Substitutions in a nanobody against a Thermofilaceae HTH lysR-type domain-containing protein

The starting design was a 112-residue nanobody, modelled against helices and adjoining loops of an HTH lysR-type domain-containing protein from Thermofilaceae. Every structure and binding outcome here came from prediction, and nothing was measured.

Target sequence: MVKISARTKLWLTANGKPLIGEGGYLLLKKIEEKGSLVKAAEELGVSYSFAWRYLQRVEKLLGKKVVESHRGGGERGGTSLTPEGRLLVQLYERARKLVERSIEEFVKGAPEL

Starting binder sequence: EVQLVESGGGLVQAGGSLRLSCVASGIDLSKHKVAWYRQPPGNERDWVATIEGSSTSYADSVKGRFTVSRDNAKNTLYLQMNSLEPEDTATYYCWDDLWDIWGQGTLVTVSS

Here is the predicted structure of the unmutated complex.
């Protein structure tokens, strides 16, 4: 008895260029949850320098900041999302939900083998 | 900087064995779904084997002959290839799923 299903890879683009995929989405989510780029990178198993350069690339392509840093000399140290960063998270989630619904509909119609 | 670097390829006679290595930097392989792919000359890349956590899976064409494994202390992914045949000739690539990162590849040539 074989059940047929499907998997997808999803990324958002800006002007036809890759903007964020699952890794970028989870990085932004973890930054929002942890308040720290260092901790977010650690949880995702990448170096701090990779995560920082990844976000720089996203910001360059978008033309807007998606994270903002807070110095240890300020009220709070750490990293948080800008409104644009939060919007990217929401857009990715919305796109993923639409794709997931389409896959669910496909699976319901697929025969078992 | 993130890099995946494959090594261990070479010329081997049919029936022989090779072990490929993929050393990662900037990525902790123990936390990611990682895989081996291969690209035969003039063809598309084909999936070979995947490891995620303790779970492994293999393409039908290599089951029983190839074993994927990981040494977390060395941050290295391995592919043990036994009973090699000429159709296994390809450039072998290491791949990280989460970030869609590929290595440069290592060439395996299996002669009859």
């Amino acid at each position: 008895m074989v059940k047929i299903s499907a998997r997808t890879k999803l990324w958002l683009t800006a002007n036809g260029k890759p903007l964020i995929g699952e890794g970028g989405y989870l990085l932004l989510k973890k930054i929002e949850e942890k308040g720290s780029l260092v901790k977010a990178a650690e949880e995702l198993g990448v170096s701090y320098s990779f995560a920082w350069r990844y976000l720089q690339r996203v910001e360059k392509l978008l033309g807007k900041k998606v994270v903002e840093s807070h110095r240890g000399g300020g009220e709070r140290g750490g990293t948080s999302l800008t409104p644009e960063g939060r919007l990217l998270v929401q857009l990715y989630e919305r796109a993923r939900k639409l794709v997931e619904r389409s896959i669910e509909e496909f699976v319901k119609g697929a025969p078992e083998l | 900087e993130v890099q995946l670097v494959e090594s261990g390829g070479g010329l081997v006679q049919a029936g022989g064995s090779l072990r490929l290595s993929c050393v990662a930097s900037g990525i902790d392989l123990s936390k990611h779904k990682v895989a081996w792919y291969r690209q035969p000359p003039g063809n598309e890349r084909d999936w070979v084997a995947t490891i995620e956590g303790s779970s492994t899976s293999y393409a039908d064409s290599v089951k029983g002959r190839f074993t994927v494994s990981r040494d977390n202390a060395k941050n290295t992914l391995y592919l043990q290839m036994n009973s090699l045949e000429p159709e296994d000739t390809a450039t072998y690539y290491c791949w990280d799923d989460l970030w869609d990162i590929w290595g440069q590849g290592t060439l395996v040539t299996v002669s009859s």

Residues were numbered sequentially along each chain, with no antibody numbering scheme. The binder's CDR1 lay along a target loop. Its G26 and D28 made backbone hydrogen bonds with target S47 and G45, its I27 rested on target V46, and its K31 and H32 hydrogen-bonded to the target backbone at E42 and L44.

In CDR3, D97 formed a salt bridge and a hydrogen bond with target K9, while L98 lay against target E22 and G23, sharing a backbone hydrogen bond with the latter. Binder W99 touched target G23, G24, L27, V46, F50 and Y54. Binder V2 and I101 also leaned on target F50. This design was the first baseline.

With V34I, the binder was predicted to grip the target about the same. Neither valine nor the slightly larger isoleucine made a consistent target contact from this CDR1 position. Binder H32 gained a hydrogen bond to the backbone of target G45 without evident benefit, and the substitution was not kept.

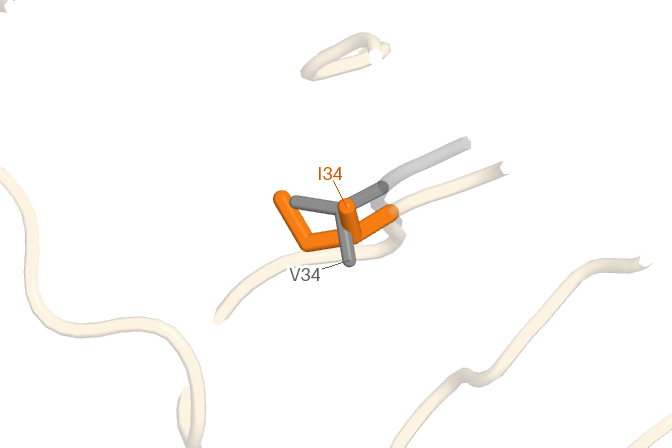
V34I, with no target residue near enough to draw; close-ups show the old side chain in gray, the new one in orange and target residues in blue. Only one of the repeated predictions is pictured each time, with dashes for its possible hydrogen bonds; some don't hold up in repeat predictions, and the text doesn't count them.

The W99L substitution in CDR3 hurt predicted binding. Tryptophan had reached from target G23 across to Y54, whereas leucine touched only F50, and binder I101 lost its own contact with that ring. Leucine was probably too small to cover this largely nonpolar patch. The baseline stayed as it was.

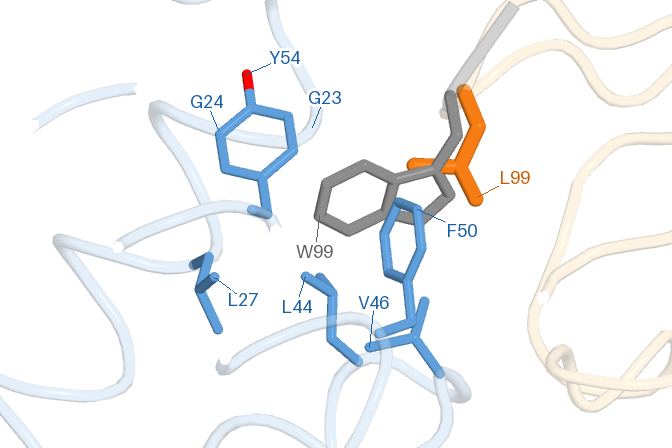
W99L among target G23, L27, V46, F50 and Y54.

Our calculations indicated that I27H strongly disfavored complex formation. The CDR1 isoleucine had rested on target V46, and the variant could not be placed reliably on the target. A polar ring may have been a poor partner for valine, though no dependable structure was available to confirm this.

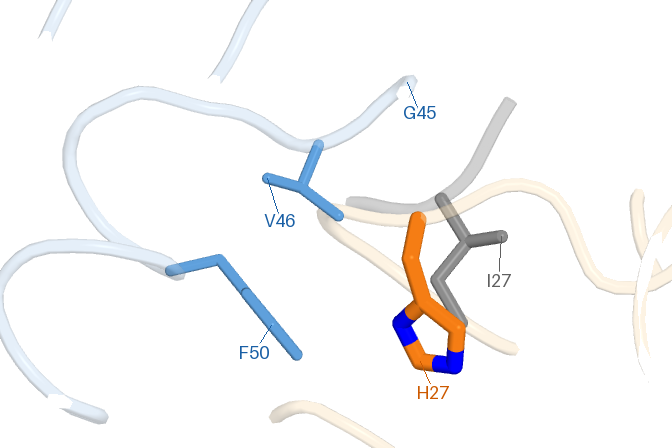
I27H beside target G45, V46 and F50.

With H32T and L98R together, the binder was predicted to grip the target better. In CDR1, T32 gave up histidine's hydrogen bond to target L44 and made no lasting contact. In CDR3, R98 kept the backbone bond and packing with target G23, and lay against L26 in place of E22. Arginine's long hydrocarbon stem can suit a leucine neighbor, but neither substitution could be credited alone. Both entered the baseline.

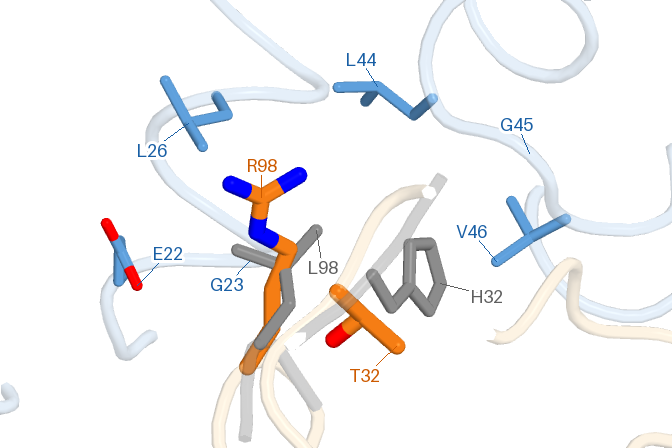
H32T and L98R with target E22, G23, L26 and L44.

Combining D28N with W99T badly hurt predicted binding relative to this new baseline. Binder D28 had held target G45 through its backbone, and W99 had covered the nonpolar patch, but the variant had no trustworthy bound arrangement. Loss of the large ring was a plausible cause, although the two effects were not separated.

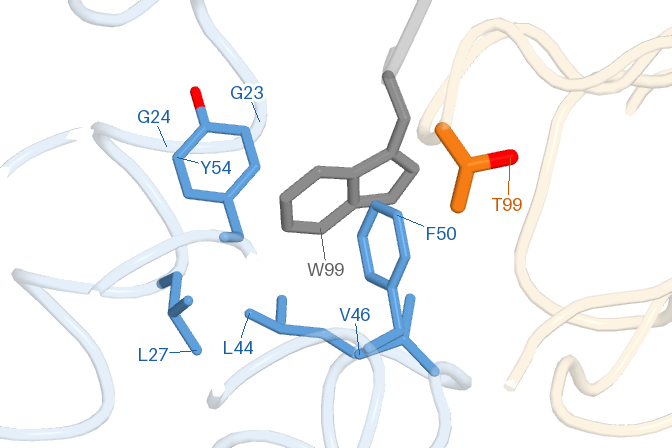
W99T among target G23, L27, V46, F50 and Y54.

The calculations indicated that L29V with W99F disfavored complex formation. Binder position 29, in CDR1, had no persistent target contact before or after. F99 still reached target G23, V46, F50 and Y54 but missed L27, and binder R98 stopped packing against G23. The smaller aromatic ring appeared to replace tryptophan only in part.

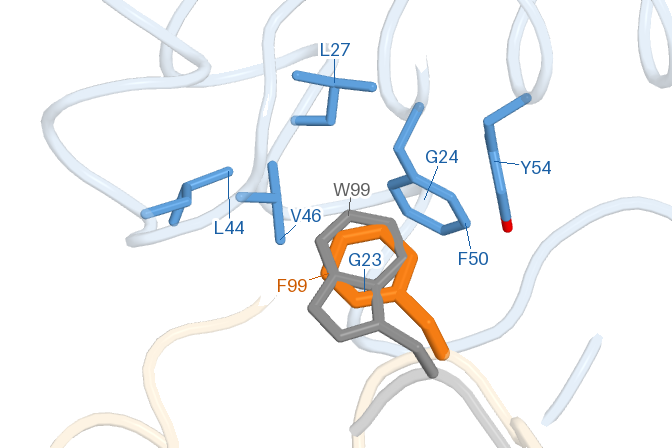
W99F with target G23, L27, V46, F50 and Y54.

With T32H, which restored the original histidine, the binder was expected to grip far worse. Threonine had made no regular contact, and histidine now only grazed target L44. This variant showed that threonine was preferred when the binder carried R98, although the contacts did not explain why. T32 stayed.

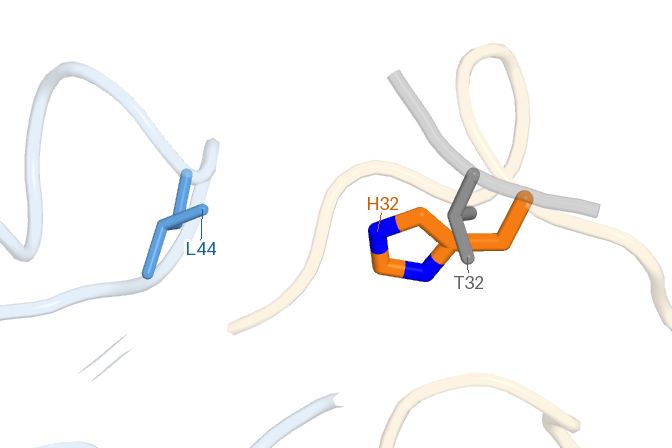
T32H next to target L44.

The K33I and W99F pair greatly weakened modelled binding. Isoleucine removed a positive CDR1 charge from near target R7 and made no stable contact itself. F99 again missed target L27, and binder R98 again lost its packing on G23. Any relief of charge repulsion was evidently outweighed. The steeper fall than with L29V and W99F hinted that K33I carried a cost of its own.

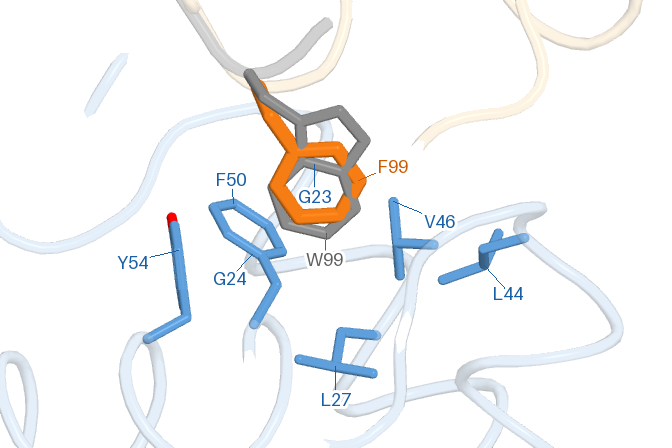
W99F shown against target L27, V46, F50 and Y54.

Our calculations indicated that G26D with W99S strongly disfavored the complex. In the baseline, binder G26 shared a backbone hydrogen bond with target S47, and W99 spanned the nonpolar patch. No reliable placement emerged for the variant. Small, polar serine seemed ill suited to replace tryptophan, but the pair left the effect of the aspartate unknown.

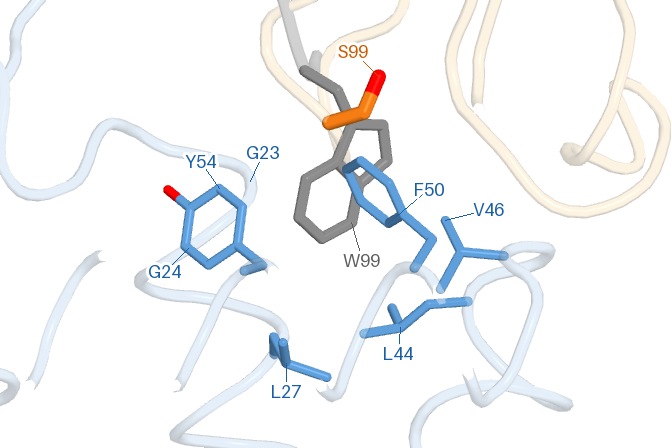
W99S among target G23, L27, V46, F50 and Y54.

With I101M, the binder's predicted grip was worse. The CDR3 isoleucine had leaned on target F50, while methionine found no steady partner. Both are hydrophobic, so the branched, less flexible shape of isoleucine may have been what suited the ring. I101 was retained.

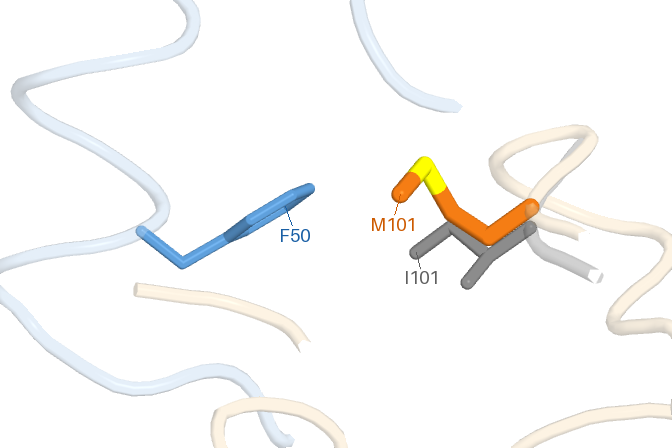
I101M beside target F50.

The D28S and W99H substitutions sharply reduced predicted binding. The variant's position on the target was too uncertain to tell whether the contacts with target G45 or the nonpolar patch survived. Histidine is aromatic but smaller and more polar than tryptophan, which probably mattered, though D28S may have contributed.

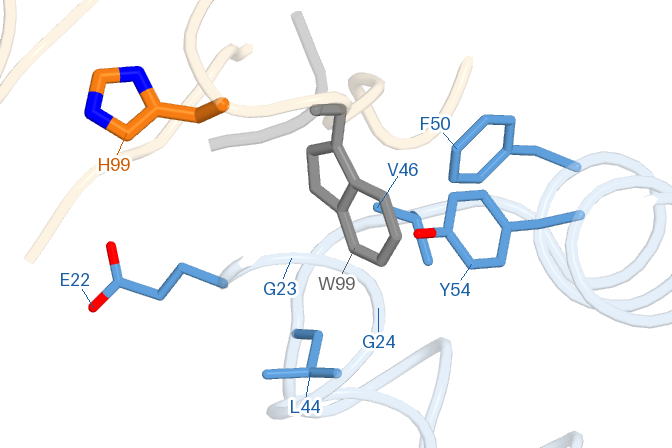
W99H with target E22, G23, V46, F50 and Y54.

In the calculations, I27E with W99D heavily disfavored complex formation. Both original side chains had touched target V46, and the variant gave no convincing bound structure. Burying carboxylates against a nonpolar surface costs them their water without supplying a countercharge, which was a likely reason.

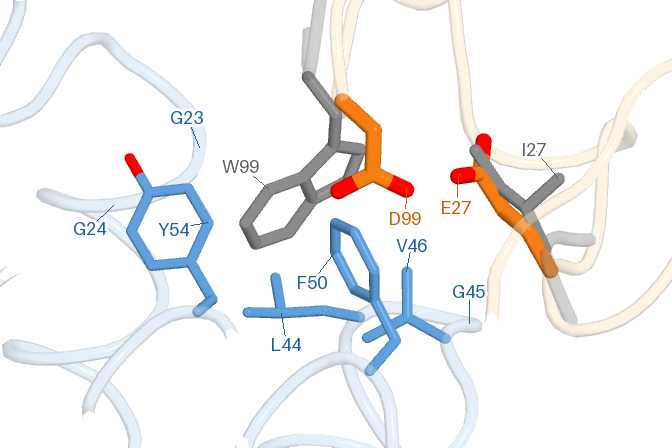
I27E and W99D, laid onto the earlier design's pose, near target G45, V46, F50 and Y54.

With K31L and R98K, the binder was predicted to hold the target far less well. In this baseline, binder K31 rested against target L44, whereas leucine only brushed E43, L44 and G45. Binder K98 kept the backbone bond to target G23 but lost arginine's packing on G23 and L26. Looser contact in either loop could have been responsible.

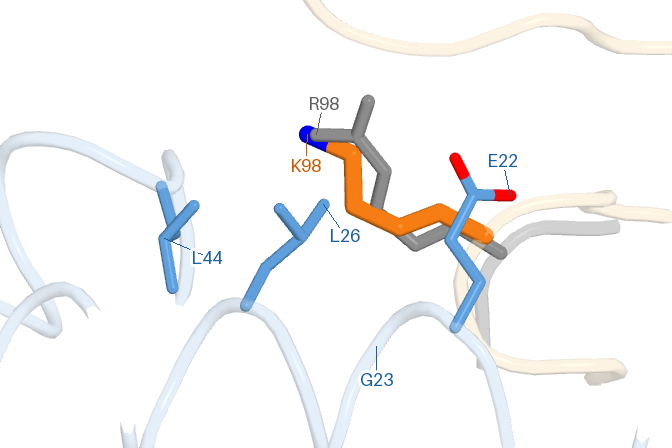
R98K near target E22, G23, L26 and L44.

The K33W substitution severely hurt computed binding. Lysine had sat near the like charge of target R7, yet replacing it left the binder without a dependable docking position. The contacts did not explain this. Together with the variant carrying K33I, it suggested that a hydrophobic side chain was unwelcome here.

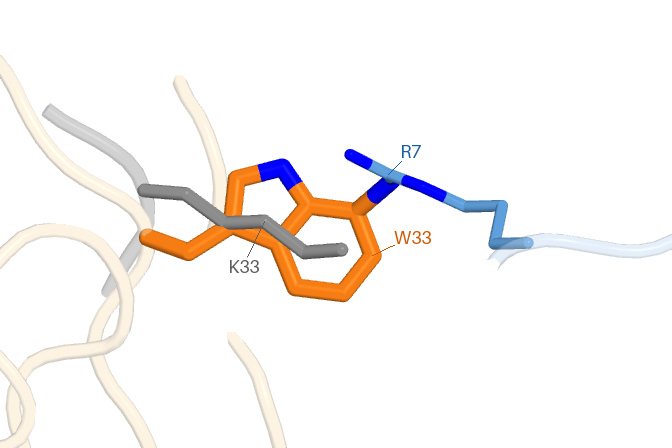
K33W beside target R7.

Our calculations indicated that W99T alone strongly disfavored complex formation. Tryptophan had contacted target G23, L27, V46, F50 and Y54, and with threonine no credible complex emerged. This substitution was therefore enough for a large loss without its earlier partner, D28N, presumably because a short polar side chain could not cover the patch.

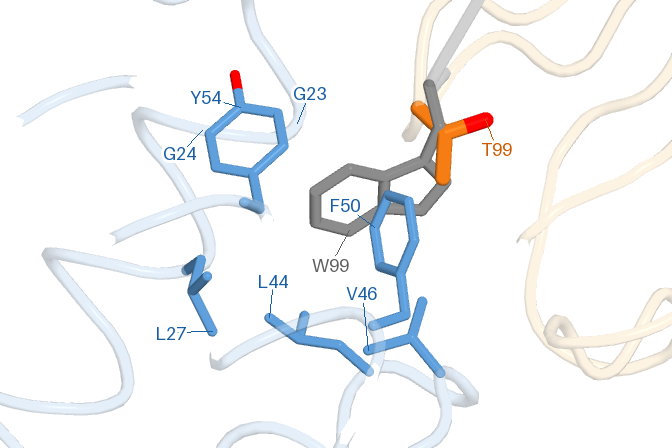
W99T shown against target G23, L27, V46, F50 and Y54.

With G26D alone, the binder was predicted to grip the target better. The CDR1 aspartate kept the backbone bond to target S47, added another hydrogen bond to it, packed against S47 and F50, and formed a salt bridge with R53. In the binder framework, Q3 replaced V2 against target F50. The acidic side chain apparently reached polar partners that glycine could not, which pointed to W99S as the cause of the earlier paired loss. G26D joined the baseline.

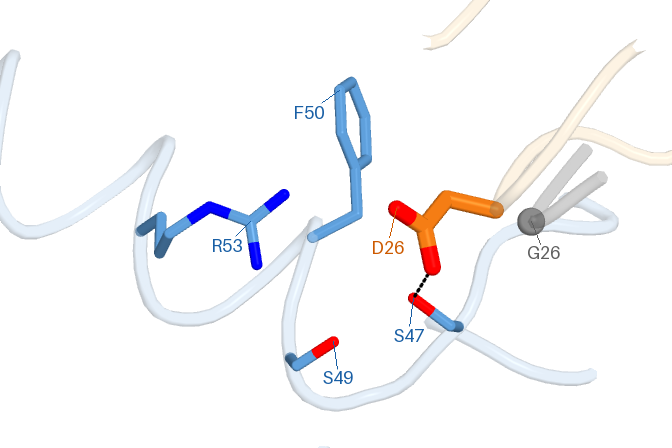
G26D with target S47, S49, F50 and R53.

The D26L substitution greatly hurt predicted binding against that baseline. Leucine preserved the backbone bond to target S47 and the contact with F50, but lost the other S47 contacts and the salt bridge to R53. Aspartate's advantage thus seemed to come from charge and hydrogen bonding more than from filling space. D26 stayed.

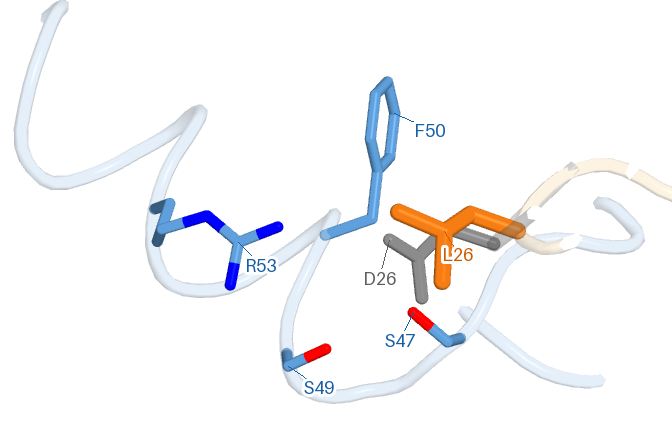
D26L with target S47, S49, F50 and R53.

The calculations indicated that K31I with W99F disfavored complex formation. Binder K31 had hydrogen-bonded to the backbone of target E42, and isoleucine instead lay against L44 and G45. F99 lacked tryptophan's contacts with target L27 and L44, and binder R98 lost touch with target L26. The new packing apparently did not repay these losses, and neither substitution was kept.

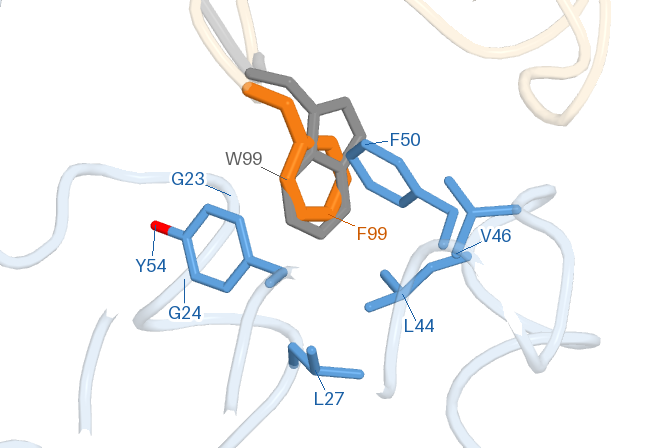
W99F among target L27, L44, V46, F50 and Y54.

The best design overall carried G26D, H32T and L98R. It was predicted to bind far better than the starting design, with moderate confidence in the modelled interface.

Final binder sequence: EVQLVESGGGLVQAGGSLRLSCVASDIDLSKTKVAWYRQPPGNERDWVATIEGSSTSYADSVKGRFTVSRDNAKNTLYLQMNSLEPEDTATYYCWDDRWDIWGQGTLVTVSS

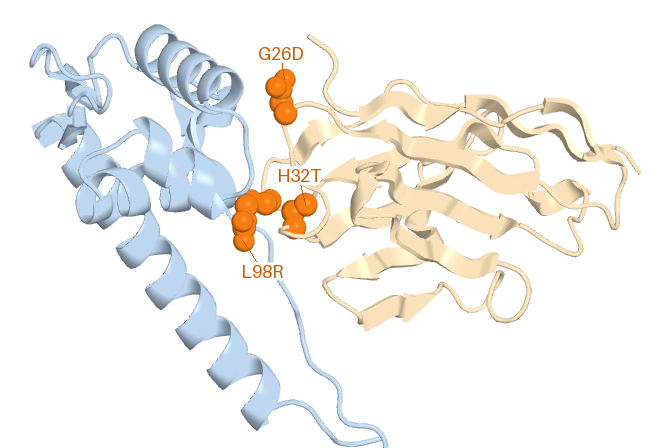
The whole final complex, with the target in pale blue, the binder in pale orange and the side chains changed by G26D, H32T and L98R as orange spheres.

Taken together, the predictions favored a binder that covered the target's nonpolar patch at G23, L27, L44, V46, F50 and Y54 with tryptophan at position 99. Every variant that replaced it fared worse, including those with phenylalanine. They also favored isoleucine at binder position 101 against target F50, aspartate at 26 to engage target S47 and R53, and threonine over histidine at 32 alongside R98.

The favored interface retained backbone hydrogen bonds from binder D26, D28 and R98 to target S47, G45 and G23, with R98 also lying against target L26. Salt bridges from binder D97 to target K9 and from binder E1 to target R53 were present but were not tested by substitution. The predictions argued against small or polar side chains at binder position 99, polar ones at 27, leucine at 26, and hydrophobic replacements for K33 or, on the evidence of paired substitutions only, K31.